User: A lone tryptophan on a helix marks this site on a Mycobacterium marinum protein containing an AbiEi family type IV antitoxin domain. I have a nanobody design against it.

The target sequence: MNANSRPPCPHCGGWMDTQIADALRFVRQHGGAVRPAEVQEHLGASARKANEVLWTLAQRGLLARIGHGVYTADLALGRRFLLEQLERLTPA

The starting nanobody: QVQLVESGGGLVQAGGSLRLSCAASGFIPGLQIYAWYRQAPGKEREWVAAIIIDIDITKYADSVKGRFTISRDNAKNTVYLQMNSLKPEDTAVYYCYVLDGDRYWGQGTQVTVSA

Co-folded model of the target and the binder:
């Protein structure tokens, strides 16, 4: 369904919560790392909107960022990624 | 949009203490690394301390272990570096660094430790 065919209410969470819920389900079912373009295609939305949805999910602690424009619903993977990055910071 | 603001630097005598703050705006609560780096004049920037937010795992450079403590304030989205038993060798510009999938640097705060 094209998100532009249902105007969102900017002051309520109805349409935005539906997109957010749909994107979360998609990322969870994907099983791996996801980029904004994949979410954009799934939602039928603009690149800007896909980025906003992913940012919102990460803000809510439901996704982890594991690179520039790379997200996962696997929070344990996110923690392992950060532990690995922490080890790399030590030689600096 | 994303902004790191360091504060708390200044002039202090050897043996003294300072607490640096790094206030982050535009960042999302969750899994992030905050780190402090420092750079003395004519030297390469070096890592000092790091913390993984939410799980509070910390790591320190050997030169500061036992003297410096990195911590966070859950309510203020702020990370601190408590610096005790300061030495002239600790004189540097201290930079806040954040990794949350992207890498961000603050503008730095000067710490000067006089003999």
């Amino acid at each position: 369904m094209n998100a532009n065919s249902r105007p969102p209410c900017p002051h309520c969470g109805g349409w935005m919560d539906t997109q957010i819920a749909d994107a979360l389900r998609f990322v969870r079912q994907h099983g791996g790392a996801v980029r904004p373009a994949e979410v954009q295609e799934h939602l039928g939305a603009s690149a800007r909107k896909a980025n906003e949805v992913l940012w919102t999910l990460a803000q809510r602690g439901l996704l982890a960022r594991i690179g520039h424009g790379v997200y996962t619903a696997d929070l344990a993977l996110g923690r392992r990624f950060l532990l690995e990055q922490l080890e790399r910071l030590t030689p600096a | 949009q994303v902004q790191l603001v360091e504060s708390g630097g200044g002039l202090v005598q050897a043996g003294g203490s300072l607490r640096l703050s790094c206030a982050a705006s535009g960042f999302i609560p969750g899994l992030q690394i905050y780190a402090w780096y420092r750079q003395a004049p004519g030297k390469e920037r070096e890592w000092v301390a790091a913390i993984i937010i939410d799980i509070d795992i910390t790591k320190y450079a050997d030169s500061v272990k036992g003297r410096f403590t990195i911590s966070r304030d859950n309510a203020k989205n702020t990370v601190y570096l408590q610096m005790n038993s300061l030495k002239p060798e600790d004189t540097a510009v201290y930079y806040c660094y954040v990794l949350d999938g992207d890498r961000y640097w603050g503008q730095g705060t000067q710490v000067t430790v006089s003999a």

Where do they meet?

Advisor: Every structure here is predicted, and every verdict on binding is computed from those structures, not measured. Numbering runs sequentially along each chain, with no antibody scheme.

The binder's Ile28, in CDR1, rests on that tryptophan, target Trp55. Binder Leu31, Ile33, Ile52, Tyr97 and Leu99 cover a helical face of the target that includes Leu82, Leu83, Gln85, Leu86 and Leu89. In CDR3, Asp100 and Asp102 form salt bridges with target Arg65.

User: Would p.Gly30Arg in the binder count as affinity-maturing?

Advisor: Yes, predicted affinity improves. In CDR1, Gly30 makes no lasting contact. Arg30 forms a backbone-to-backbone hydrogen bond with target Ala58, bonds to the backbone of target Arg60 and lies against Arg60 and Gly61. Binder Phe27 also settles on target Trp55. Replacing flexible glycine may steady the loop. The substitution carries forward.

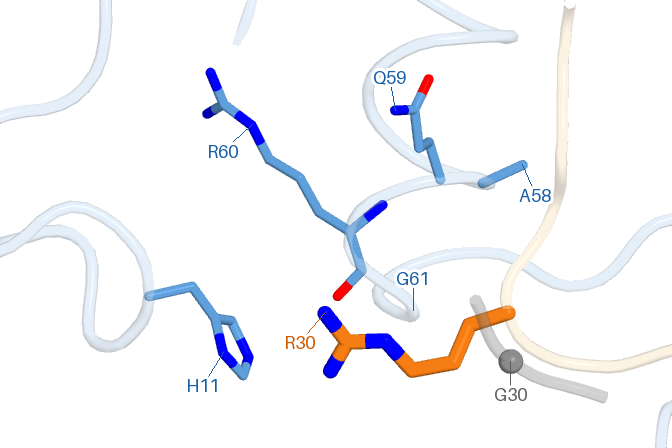
The p.Gly30Arg substitution near target Ala58, Arg60 and Gly61, with the old residue gray, the new one orange and the target's residues blue. Here and below, any dashes link polar atoms that lie close in one sampled model; the text goes by what most predictions agree on, which may be fewer bonds.

User: Is predicted binding worse or better with p.Gly101Pro?

Advisor: Neither. Gly101, in CDR3, shares a backbone hydrogen bond with target His68. Proline loses it and leans on target Arg65, while binder Asp102 loses its salt bridge there. The trade appears even, and glycine stays.

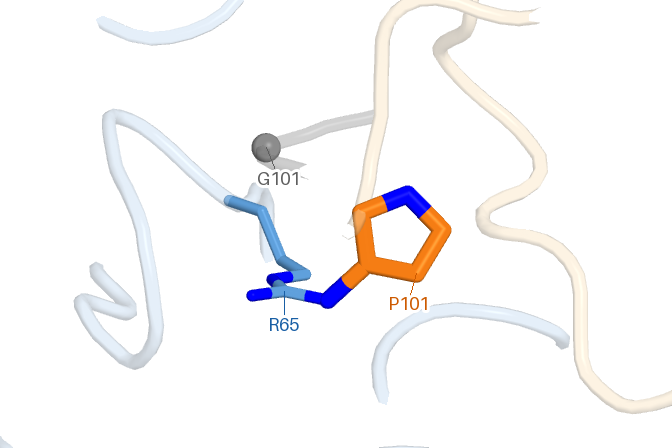
The p.Gly101Pro substitution beside target Arg65, with the old binder laid onto the new pose.

User: True or false: compared with the best design so far, p.Pro29Glu would favor binding.

Advisor: False; it is predicted to disfavor binding strongly. Pro29, in CDR1, nestles against target Ala58 and Arg65. Glutamate only grazes target Arg65 and His68, and neighboring Arg30 loses its hydrogen bonds to the target backbone. A longer, charged side chain seems to fit poorly, even near an arginine.

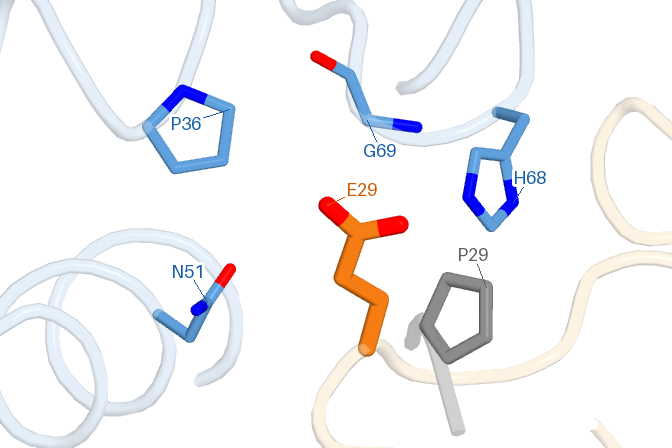
The p.Pro29Glu substitution with target Pro36, Asn51, His68 and Gly69, the old binder laid onto the new pose.

User: Would ordering p.Ile28Gln with p.Ala50Asn give me a better binder?

Advisor: No, the prediction is an equivalent one. Ile28 now only brushes target Gln59, whereas Gln28 makes a backbone hydrogen bond to it. In CDR2, Asn50 sits closer against target Leu86 than alanine does. Binder Arg30 rearranges its bond to target Ala58 and leaves Arg60. The separate effects are unknown, and neither substitution is kept.

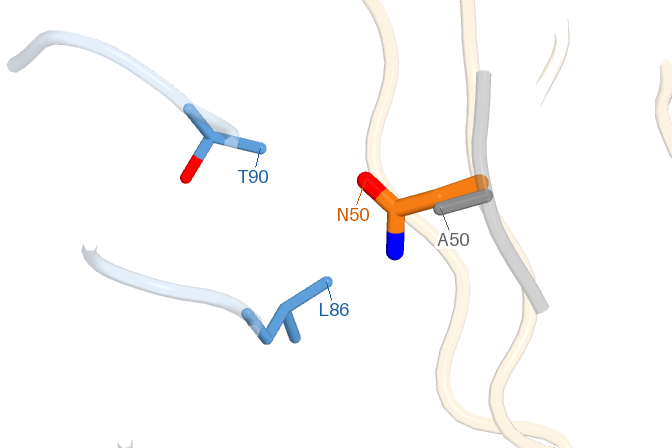
The p.Ala50Asn substitution near target Leu86 and Thr90.

User: True or false: p.Leu99Phe would cost some binding.

Advisor: False; the model gains binding. Leu99, in CDR3, rests on target Gln85 alone, while phenylalanine also reaches Phe81 and Leu82. The broad ring probably covers more of this hydrophobic face. It joins Arg30 in the best design so far.

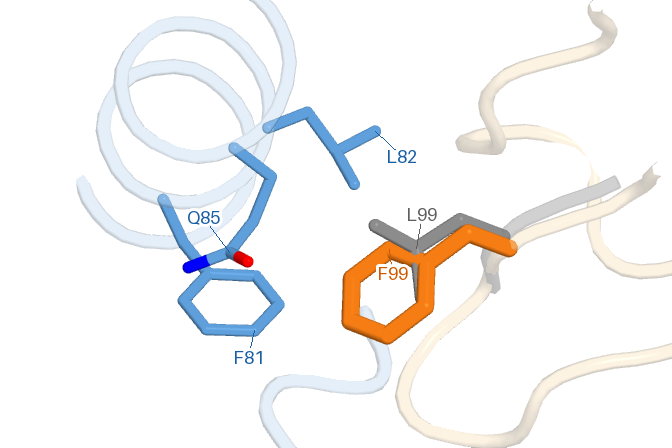
The p.Leu99Phe substitution among target Phe81, Leu82 and Gln85.

User: Does p.Ala50Trp mature affinity?

Advisor: No, predicted affinity erodes sharply. Ala50 lightly touches target Leu86 and Leu89. Tryptophan presses on Leu86, but binder Lys59 loses both that leucine and its salt bridge with target Glu87, and binder Ile33 leaves target Gln85. The bulky ring likely crowds its neighbors, in a space that seems to accommodate asparagine.

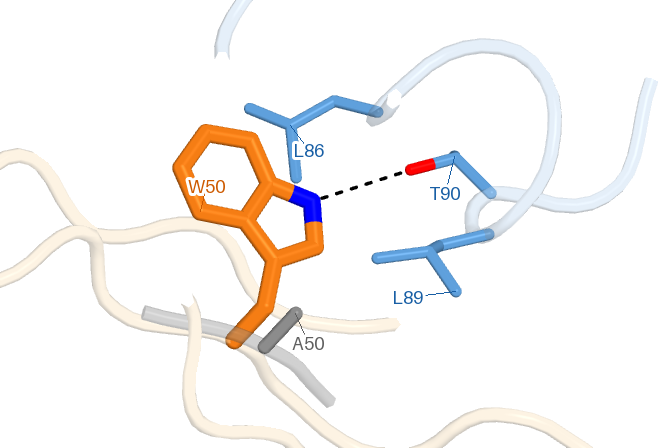
The p.Ala50Trp substitution near target Leu86, Leu89 and Thr90.

User: Is binding expected to be worse or better with p.Asp100Pro?

Advisor: Worse. Asp100 pairs its negative charge with target Arg65. Proline touches target Arg65, Phe81 and Leu82 but cannot make a salt bridge. Binder Phe99 also slips off target Phe81 and Gln85, and Gly101 loses its bond to target His68. Both lost charge and an altered loop could contribute.

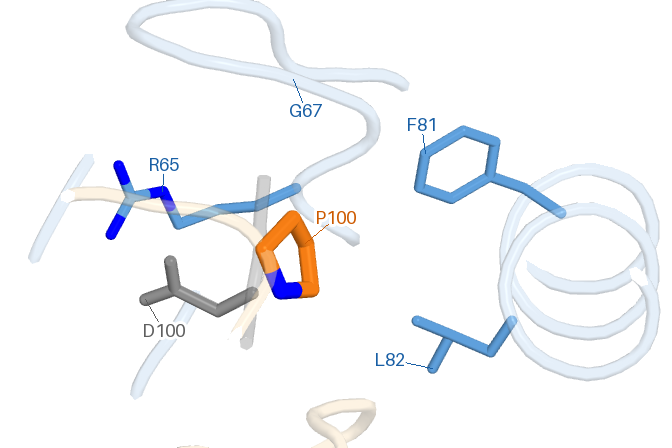
The p.Asp100Pro substitution with target Arg65, Gly67, Phe81 and Leu82.

User: True or false: p.Ile28Val would favor binding.

Advisor: False; computed binding is essentially unaffected. Both side chains just skim target Gln59, so trimming one carbon presumably removes little. Isoleucine stays.

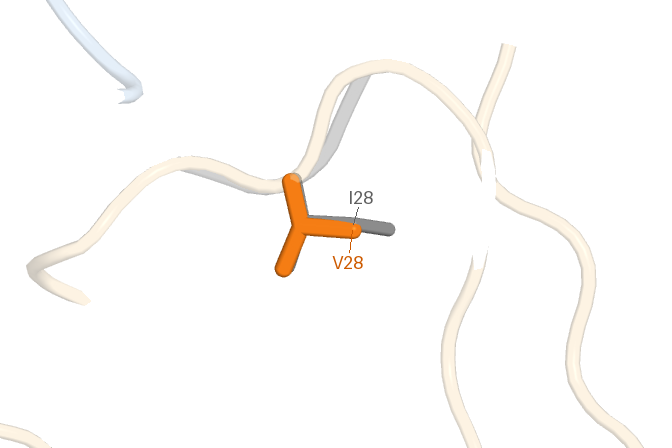
The p.Ile28Val substitution, with no target residue close enough to draw.

User: Would I get a better binder by ordering p.Gln32His with p.Ile53Pro?

Advisor: Yes, a better one is predicted, though the contacts hardly explain it. In CDR1, His32 grazes target Leu82 just as glutamine does. In CDR2, neither residue at 53 holds a contact. Binder Pro29 gains packing against target Ala58, so loop shape may matter. Both substitutions carry forward, and neither can be credited alone.

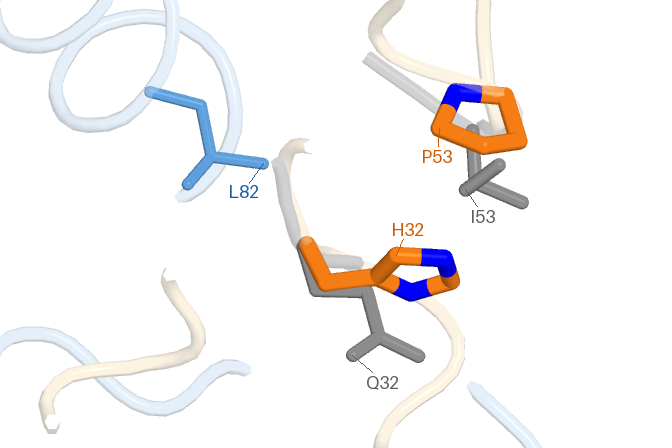
The p.Gln32His and p.Ile53Pro substitutions, shown with target Leu82.

User: True or false: p.Arg30Ala would give up some binding.

Advisor: False; predicted binding is retained. Alanine drops the contacts with target Arg60 and Gly61 but keeps the backbone bond to Ala58. This suggests that arginine's advantage over glycine comes from backbone placement more than from its long, charged side chain. With no gain from alanine, Arg30 remains.

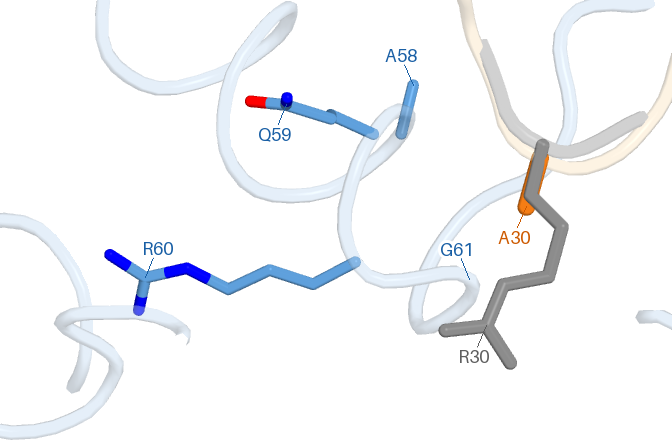
The p.Arg30Ala substitution beside target Ala58, Gln59, Arg60 and Gly61.

User: Would p.Tyr97Phe be considered affinity-maturing?

Advisor: Yes, modelled affinity rises. Tyr97, at the base of CDR3, is by now in only faint contact with target Leu89, whereas phenylalanine sits against it. Binder Tyr37, Trp47 and Lys59 gain hydrogen bonds to the backbone of target Leu89, Pro91 and Thr90, respectively. Removing the hydroxyl may let the end of the target helix settle closer. Phe97 is adopted.

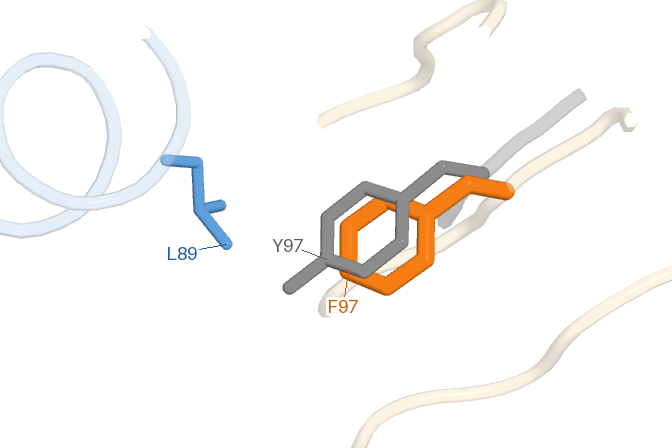
The p.Tyr97Phe substitution next to target Leu89.

User: Is predicted binding better or worse with p.Phe99Asn?

Advisor: Worse. Phe99 spans target Phe81, Leu82, Gln85 and Leu89. Asparagine exchanges that packing for a hydrogen bond to Gln85, and the bonds just gained by binder Tyr37, Trp47 and Lys59 disappear. A small polar group seems a poor cover for this greasy patch.

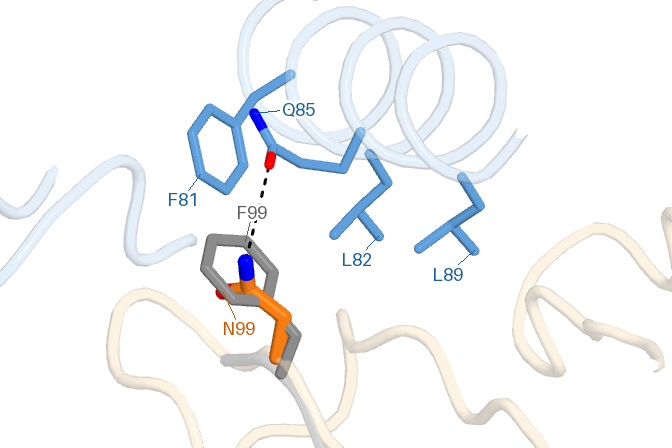
The p.Phe99Asn substitution with target Phe81, Leu82, Gln85 and Leu89.

User: True or false: p.Gly101Leu would favor binding over the best design so far.

Advisor: False; the prediction is weaker binding. Leucine touches target Arg65, Gly67 and Phe81 but gives up glycine's backbone bond to His68. Binder Phe99 also loses target Leu82, and Asp102 stops packing against target His68. Proline loses the same backbone bond without penalty, so leucine's bulk may be what unsettles the loop.

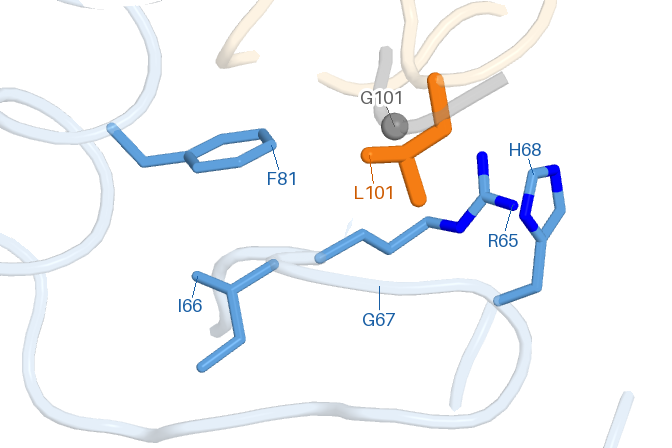
The p.Gly101Leu substitution near target Arg65, Gly67, His68 and Phe81.

User: Would ordering p.Ile28Leu give me a better binder?

Advisor: No, a comparable one in the model. Leucine makes the same glancing contact with target Gln59 as isoleucine, so branching seems unimportant at this peripheral position. Ile28 stays.

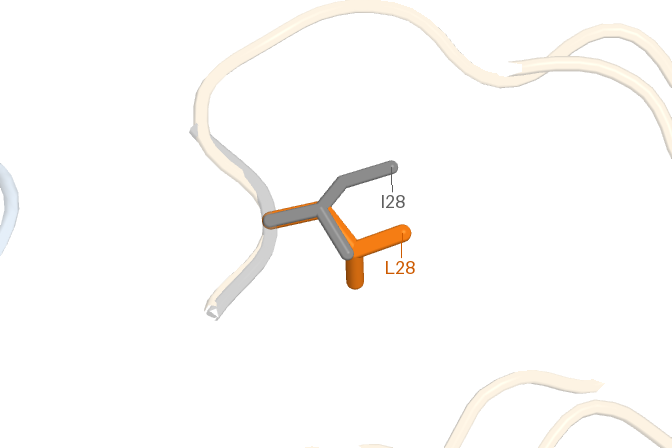
The p.Ile28Leu substitution, with no target residue near enough to show.

User: True or false: p.Pro29Met with p.Phe99Gln would cost binding.

Advisor: True, with a large predicted loss. Met29 keeps proline's contacts with target Ala58 and Arg65 and adds Trp55. However, binder Arg30 loses its backbone bond to Ala58 and approaches target Arg79, a like charge. Gln99 trades the ring's packing for a hydrogen bond to target Gln85. That resembles asparagine's behavior there, but the blame cannot be divided between the two substitutions.

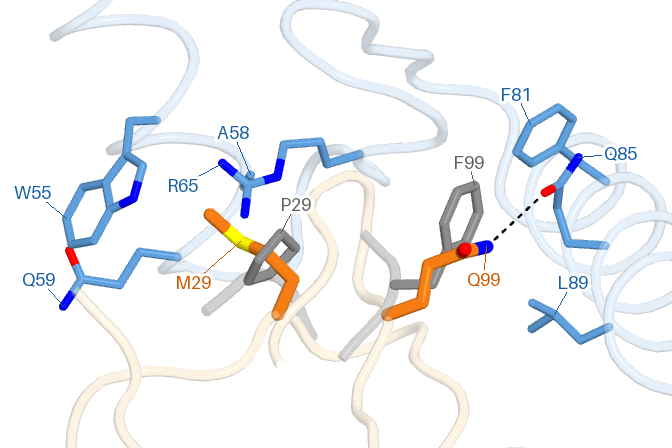
The p.Pro29Met and p.Phe99Gln substitutions with target Trp55, Ala58, Arg65, Phe81, Gln85 and Leu89.

User: Is p.His32Phe an affinity-maturing substitution?

Advisor: No, predicted affinity stays flat. Either ring only brushes target Leu82, so extra hydrophobicity apparently finds little to cover. His32 remains.

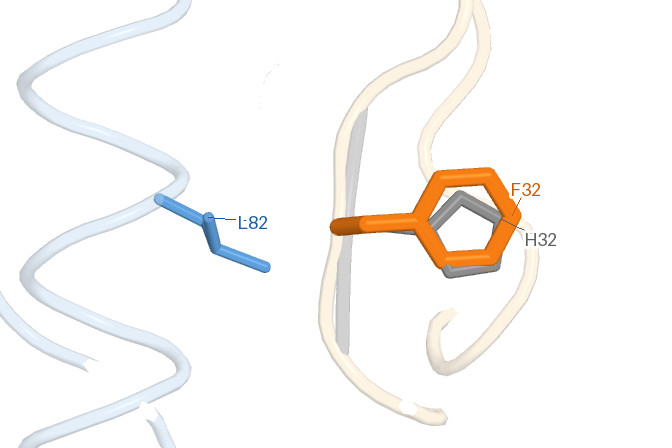
The p.His32Phe substitution near target Leu82.

User: Is computed binding worse or better with p.Pro29Ser?

Advisor: Neither. Serine keeps proline's contacts with target Ala58 and Arg65, although binder Phe99 loses target Leu89. Set beside glutamate's result, this suggests that compactness matters more than the proline ring itself. Pro29 is retained.

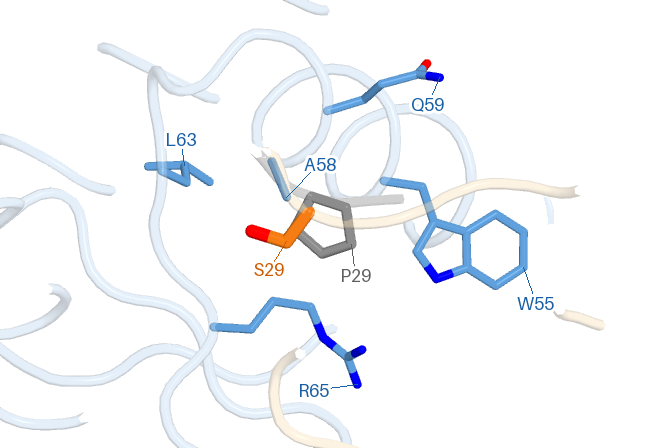
The p.Pro29Ser substitution with target Trp55, Ala58, Leu63 and Arg65.

User: True or false: p.Gly101Pro would favor binding in the present best design.

Advisor: False; predicted binding is again about the same. Proline gives up the backbone bond to target His68, and binder Asp102 loses its packing there, but the ring lies against target Arg65, Ile66, Gly67 and Phe81. Such compact packing may compensate, though the contacts do not fully explain why leucine fares worse. Glycine stays.

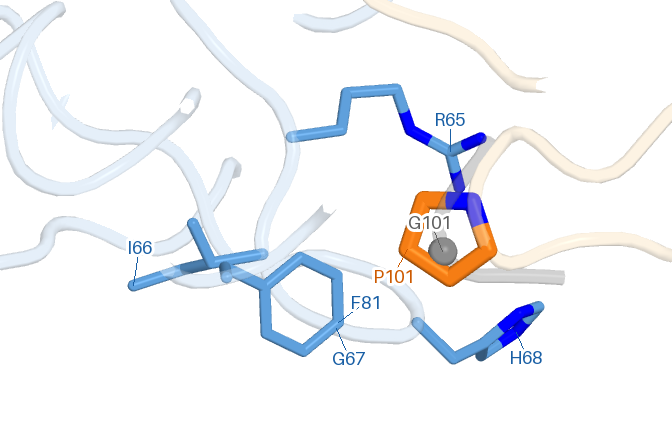
The p.Gly101Pro substitution with target Arg65, Ile66, Gly67, His68 and Phe81.

User: Which design comes out best overall?

Advisor: The one carrying p.Gly30Arg, p.Gln32His, p.Ile53Pro, p.Tyr97Phe and p.Leu99Phe. It is predicted to bind far better than the starting nanobody, with a confidently modelled interface.

Its sequence: QVQLVESGGGLVQAGGSLRLSCAASGFIPRLHIYAWYRQAPGKEREWVAAIIPDIDITKYADSVKGRFTISRDNAKNTVYLQMNSLKPEDTAVYYCFVFDGDRYWGQGTQVTVSA

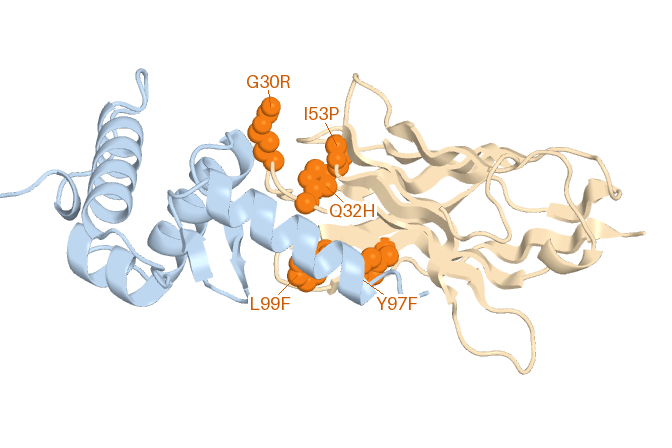
The whole final complex, with the target pale blue, the binder pale orange and side chains that differ from the start as orange spheres.

User: What does this target want from a binder?

Advisor: The predictions favor hydrophobic cover along the target helix from Phe81 to Leu89, with phenylalanine at binder positions 97 and 99. Binder Leu31, Ile33, Ile52 and Ile55 complete that cover, though no design varies them.

Around it, they favor keeping the charge pairs: binder Asp100 and Asp102 with target Arg65, binder Asp54 with target Arg79, and binder Lys59 with target Glu87. Of these binder residues, only Asp100 is tested directly.

In CDR1, they favor compact proline or serine at 29, and a residue at 30 whose backbone bonds to target Ala58, as with arginine or alanine. Position 101 suits glycine or proline, while 28 and 32 appear tolerant. They disfavor glutamate at 29, tryptophan at 50, polar amides at 99, proline at 100 and leucine at 101.